# An antibody Fv against the winged helix domain-containing homologous-pairing protein 2

The starting design is an antibody Fv that sits across helices and neighbouring loops of its target, homologous-pairing protein 2 winged helix domain-containing protein. All structures and binding outcomes here are computed predictions, not laboratory measurements.

Target: MADSQANSVPRQPGEPPPEQVYAEMNPCEPYSVSNIVDTFEDTSRWTVQRRLNTLVEDGKISKKKHGENRVSYWIPK

Starting design: VH: EVQLVESGGVLVKPGGSLKLSCAASGFTFKDHGMSWVRQTPEKRLEWVATIKKKKGRQYYTDDVKGRFTVSRDNARNNLFLQMSHLRSEDTGIYYCSRSQYRFYLDFWGRGTTLTVSS VL: DIQMTQSPTSLSVSVGETVTITCRISENVYNSLAWYQQKEGKSPQLLVYAASNLLDGVPSRFSGSGSGTQYSLKINSLQSEDFGNYYCQHSIHRRLTFGGGTKVEIK

Numbering is sequential along each chain, and binder residues are marked heavy or light. The target's N7 to P10 stretch lies against heavy CDR3 and light Y49 and L55. Light CDR1 and CDR3 meet the helix at target E19 to E24, while heavy K53, R57 and R102 form salt bridges with target D42, D38 and E24, respectively.

## Around the target's helices

The model says heavy R57->A with light S32->E and R94->Y weakens the interface. In the reference, initially the starting design, heavy R57 pairs with target D38, light R94 rests on target D38 and T39, and light S32 grazes target Q20. The variant cannot be placed reliably, but removing two positive charges and adding a negative one plausibly suits this acidic surface poorly.

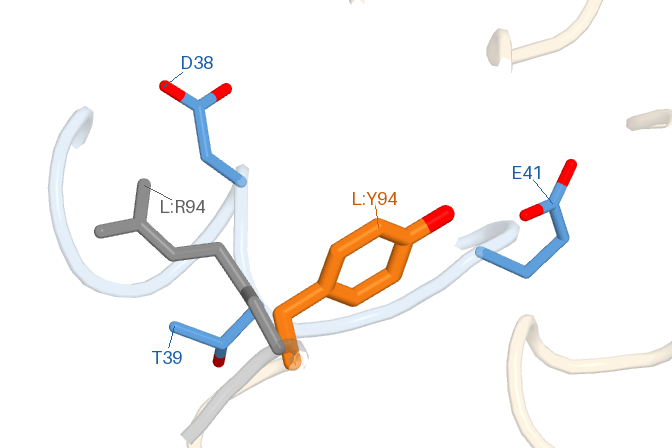
Light R94->Y is overlaid on the earlier pose near target D38, T39 and E41, with the old side chain gray, the new orange and target residues blue. Each close-up shows one of several predicted models, with close polar atoms joined by dashes; only those that persist from model to model count as bonds in the text.

Once heavy Y101->N is introduced, the predicted interaction strengthens, and this design becomes the reference. The tyrosine lies against target Q12 and hydrogen-bonds to Q20, whereas the asparagine holds no lasting contact. Light Y30 gains packing against target Y22, so the smaller residue may let the Fv settle differently.

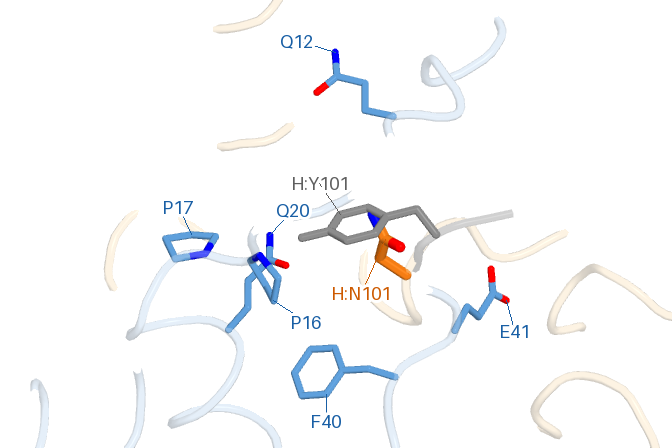
Heavy Y101->N is shown with target Q12, Q20 and F40.

For the design with heavy R102->K and light S32->G and D56->A, computed binding is weaker than the reference's. The lysine keeps the salt bridge to target E24 but packs against F40 instead of E24. The glycine loses a glancing contact with target E19, and the alanine trades packing on target A6 for a brush with N7. These small losses may outweigh a new backbone hydrogen bond from heavy D31 to target R11.

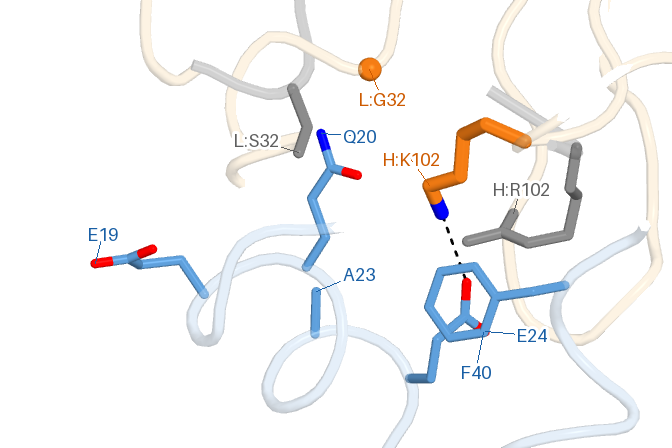
Heavy R102->K and light S32->G appear with target E19, E24 and F40.

## The N-terminal stretch and light CDR3

In silico, heavy D106->H with light Y30->L and D56->Y should leave affinity about the same, so the reference stays. Each replacement keeps its packing partners on the target: S8 and V9 for the histidine, E19, Y22 and K60 for the leucine, A6 for the tyrosine. The hydrogen bond to the target V9 backbone disappears, as does heavy F107's packing on target S8, without evident net cost.

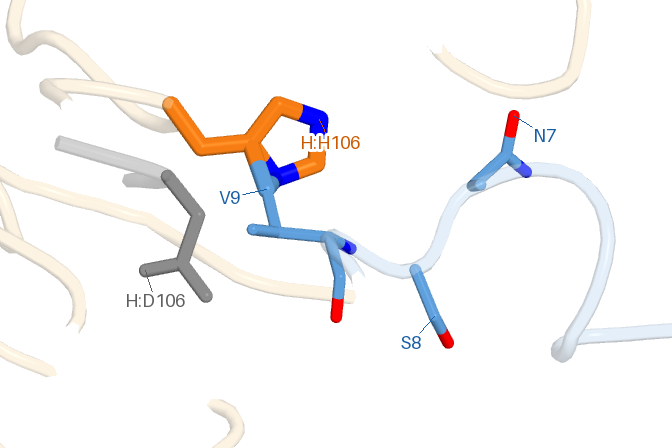
Heavy D106->H is shown beside target N7, S8 and V9.

The model says light H93->F weakens the interface. In the reference, the histidine packs against target Y22 and P27 and hydrogen-bonds to the backbones of A23 and M25. A phenyl ring cannot supply the side-chain bond to target M25, which may matter in this setting, though no trustworthy pose is available to check.

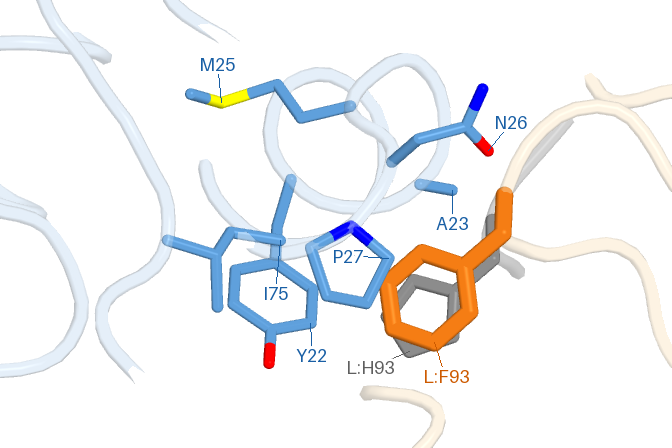
Light H93->F is overlaid on the earlier pose near target Y22, M25 and P27.

Once heavy K52->L and F103->Y and light R94->L are introduced, the predicted interaction weakens sharply. Beforehand, heavy K52 bonds to the target T39 backbone, heavy F103 lies on target Q20 and A23, and light R94 bonds to the target backbone at A23 and E24. The variant's placement is uncertain; losing two basic hydrogen-bond donors is a plausible cause, but the tyrosine could contribute.

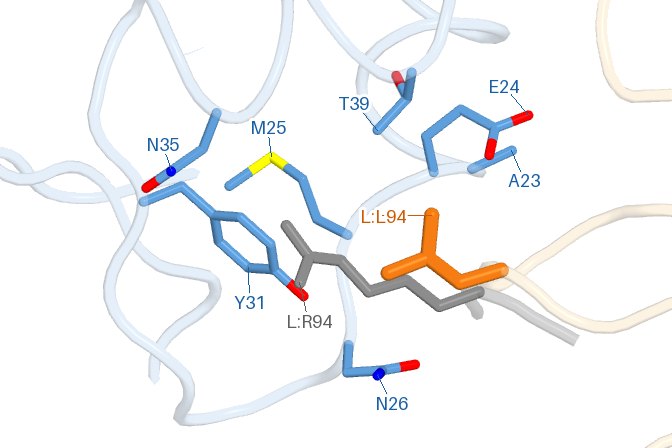
Light R94->L appears with target A23, E24 and Y31.

With heavy S99->K and D106->M and light L55->T, modelled binding is far weaker than the reference's. Heavy S99 only skims target E41, but heavy D106 and light L55 together hold target N7 to V9. No dependable pose emerges, so a loosened grip there cannot be distinguished from crowding by the lysine.

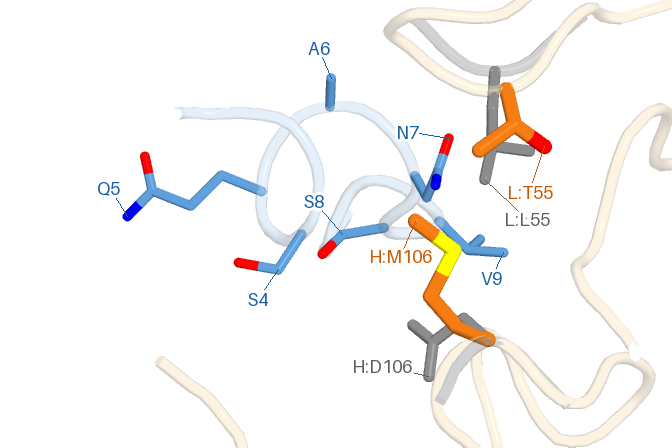
Heavy D106->M and light L55->T are overlaid on the earlier pose along target S4 to V9.

In silico, heavy D106->F with light H93->P and R94->H should lower affinity greatly. The original residues hydrogen-bond to the target backbone at V9 and from A23 to M25, and their replacements cannot be confidently located. Proline lacks an amide hydrogen and restricts the backbone, so it may disrupt light CDR3, although its effect is not isolated.

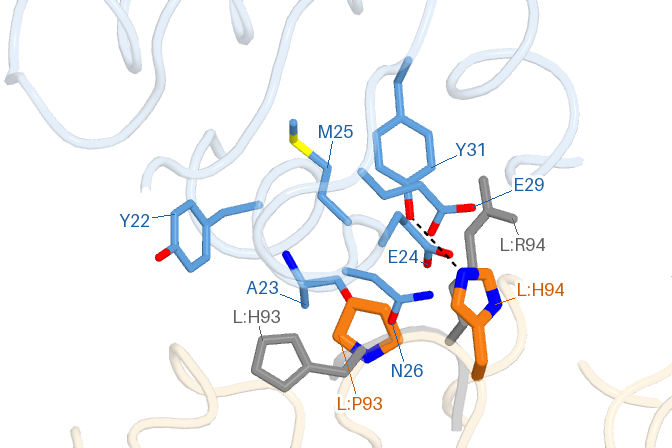
Light H93->P and R94->H are shown with target Y22 to N26 and Y31.

## The heavy loops around target R11

The model says heavy D31->R weakens the interface. The aspartate lightly touches target R11 and E41, while the arginine finds no steady partner. Heavy H32 loses its hydrogen bond to target R11, although heavy G26 and Q100 gain contacts with target Q5 and R11. Repulsion between the arginines is a reasonable guess.

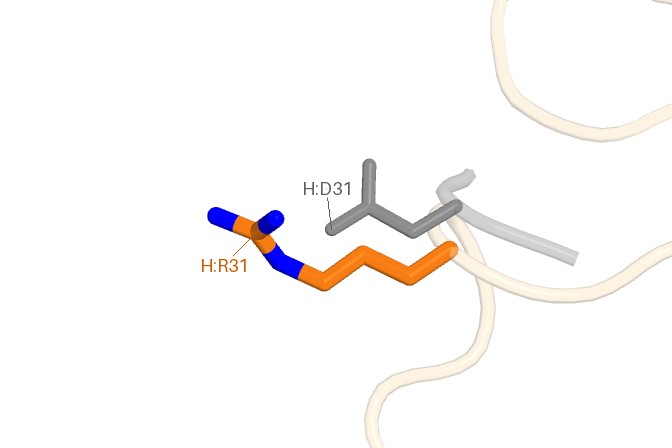
Heavy D31->R is shown with no target residue near enough to draw.

Once heavy R57->N, Q100->E and F107->D are introduced, the predicted interaction strengthens, and all three carry forward. The asparagine turns a marginal contact into a hydrogen bond with the target D38 backbone. The glutamate exchanges packing on target V9 for a salt bridge with R11, and the aspartate gives up target S8, just reaching N7. Charge pairing with target R11 probably helps, but no single mutation can be credited.

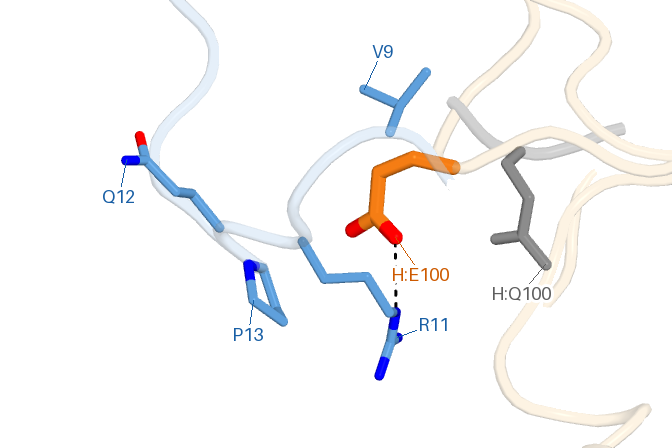
Heavy Q100->E appears with target V9, R11 and Q12.

For the heavy H32->Y design, computed binding is stronger than the reference's, and the mutation is kept. Both rings pack against target R11, so the contacts alone do not explain the gain. The larger ring may offer the guanidinium a better surface.

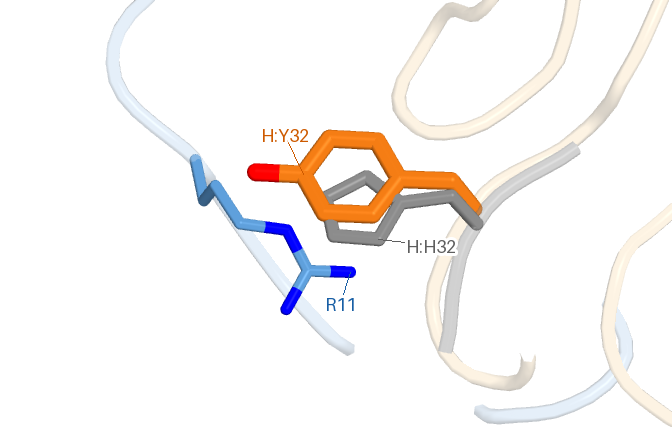
Heavy H32->Y is shown beside target R11.

## Light CDR3 and heavy CDR2

In silico, heavy G56->T with light H93->F should raise affinity, making this the reference. The phenylalanine preserves the backbone bond to target A23 and packing on P27, and also reaches I75. The threonine loses glycine's bond to target E41, and heavy K55 releases target D38 and E41, but heavy K52, K53 and N57 now engage target E41. Light H93->F was unfavorable earlier, so context matters: the histidine no longer bonds to target M25, perhaps making it cheaper to replace, or the threonine may supply the gain.

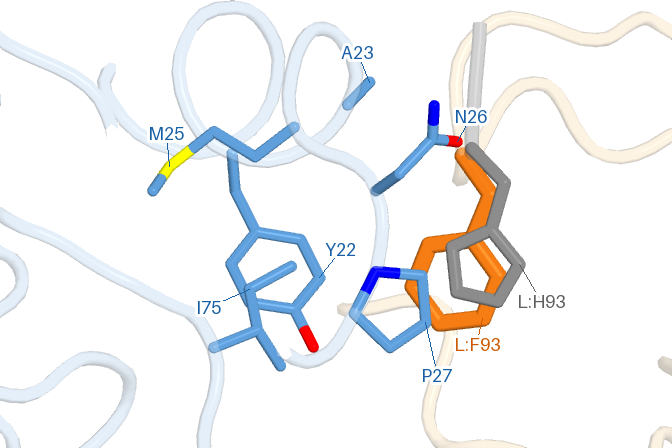
Light H93->F appears with target A23, P27 and I75.

The model says light Y30->K, Y49->L and F93->N together weaken the interface severely. In the reference, these rings cover target Y22 and K60, V9 and P10, and P27 and I75, respectively. The variant has no reliable pose, but lost aromatic packing and a lysine near target K60 are likely liabilities.

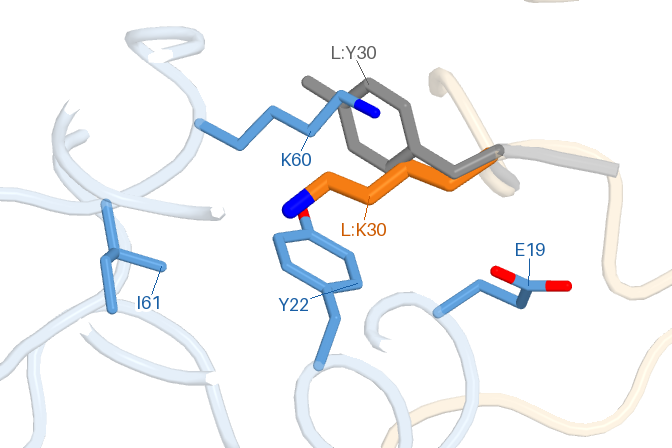
Light Y30->K is overlaid on the earlier pose near target E19, Y22 and K60.

Once light F93->R is introduced, the predicted interaction weakens greatly. The arginine retains target A23 and P27 and adds a backbone bond to E24, but misses I75. The pose shifts, and despite new contacts elsewhere, heavy K52 and Y59 lose their bonds to target E24. This nonpolar patch seems to prefer a ring to a flexible, charged chain.

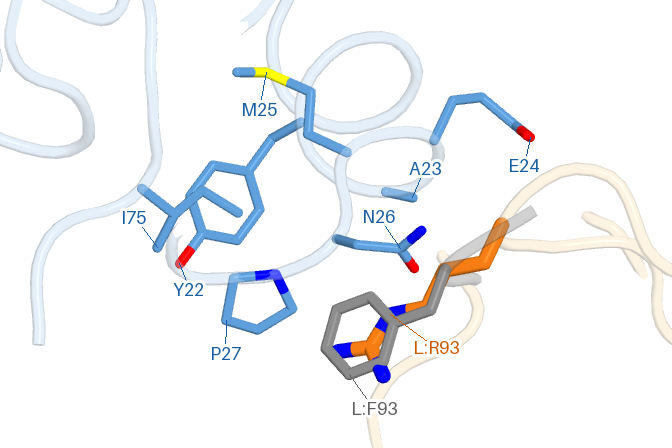
Light F93->R is shown with target E24, P27 and I75.

With heavy K53->R and light S32->N and R94->K, modelled binding is stronger than the reference's, and all three are kept. Heavy R53 maintains the salt bridge to target D42 and replaces packing on E41 with a backbone hydrogen bond. Light N32 packs against target E19 and bonds to its backbone, where serine scarcely reached. Light K94 keeps the backbone bond to target A23, loses the bond to E24 and adds packing on Y31. The gain may be shared among them.

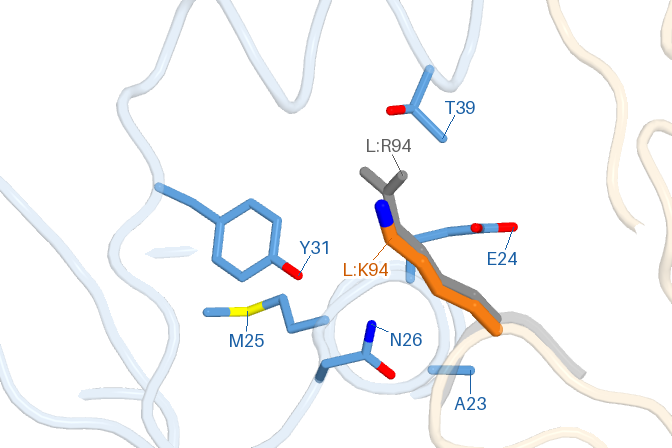
Light R94->K appears with target A23, E24, N26 and Y31.

## The whole interface

This last design is the best overall, predicted to bind far better than the start. It carries heavy H32->Y, K53->R, G56->T, R57->N, Q100->E, Y101->N and F107->D, with light S32->N, H93->F and R94->K.

Final design: VH: EVQLVESGGVLVKPGGSLKLSCAASGFTFKDYGMSWVRQTPEKRLEWVATIKRKKTNQYYTDDVKGRFTVSRDNARNNLFLQMSHLRSEDTGIYYCSRSENRFYLDDWGRGTTLTVSS VL: DIQMTQSPTSLSVSVGETVTITCRISENVYNNLAWYQQKEGKSPQLLVYAASNLLDGVPSRFSGSGSGTQYSLKINSLQSEDFGNYYCQHSIFKRLTFGGGTKVEIK

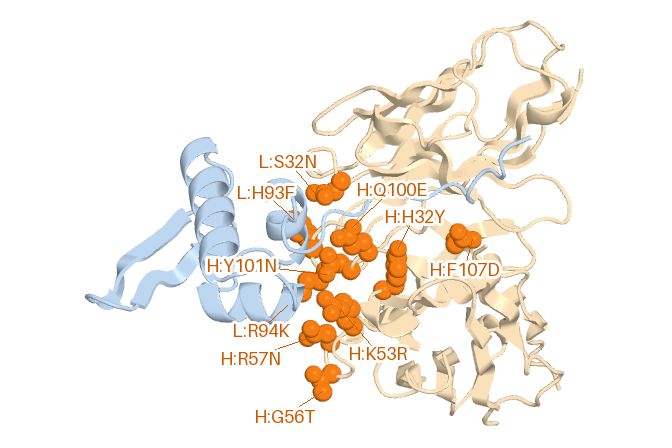
The final complex shows the target in pale blue and the binder in pale orange, with side chains that differ from the start as orange spheres.

The predictions favor basic residues at heavy 52, 53 and 102, facing target E24 and D42, and at light 94. Around target R11 they favor tyrosine at heavy 32 and, less certainly, glutamate at heavy 100, which ends up packing there without its salt bridge and close to the like-charged target D42. Asparagines suit heavy 57 and light 32, where they bond to target backbone, and heavy 101, where less bulk appears helpful.

Aromatics at heavy 103 and light 30, 49 and 93 carry much of the modelled packing, though leucine seems tolerated at light 30 and phenylalanine at light 93 depends on context. Heavy D106 and light L55 hold the N-terminal stretch, and light CDR3 pairs backbone to backbone with target A23. The predictions argue against arginine at heavy 31 or light 93, and against combinations that put proline in light CDR3 or strip several aromatic or basic contacts at once.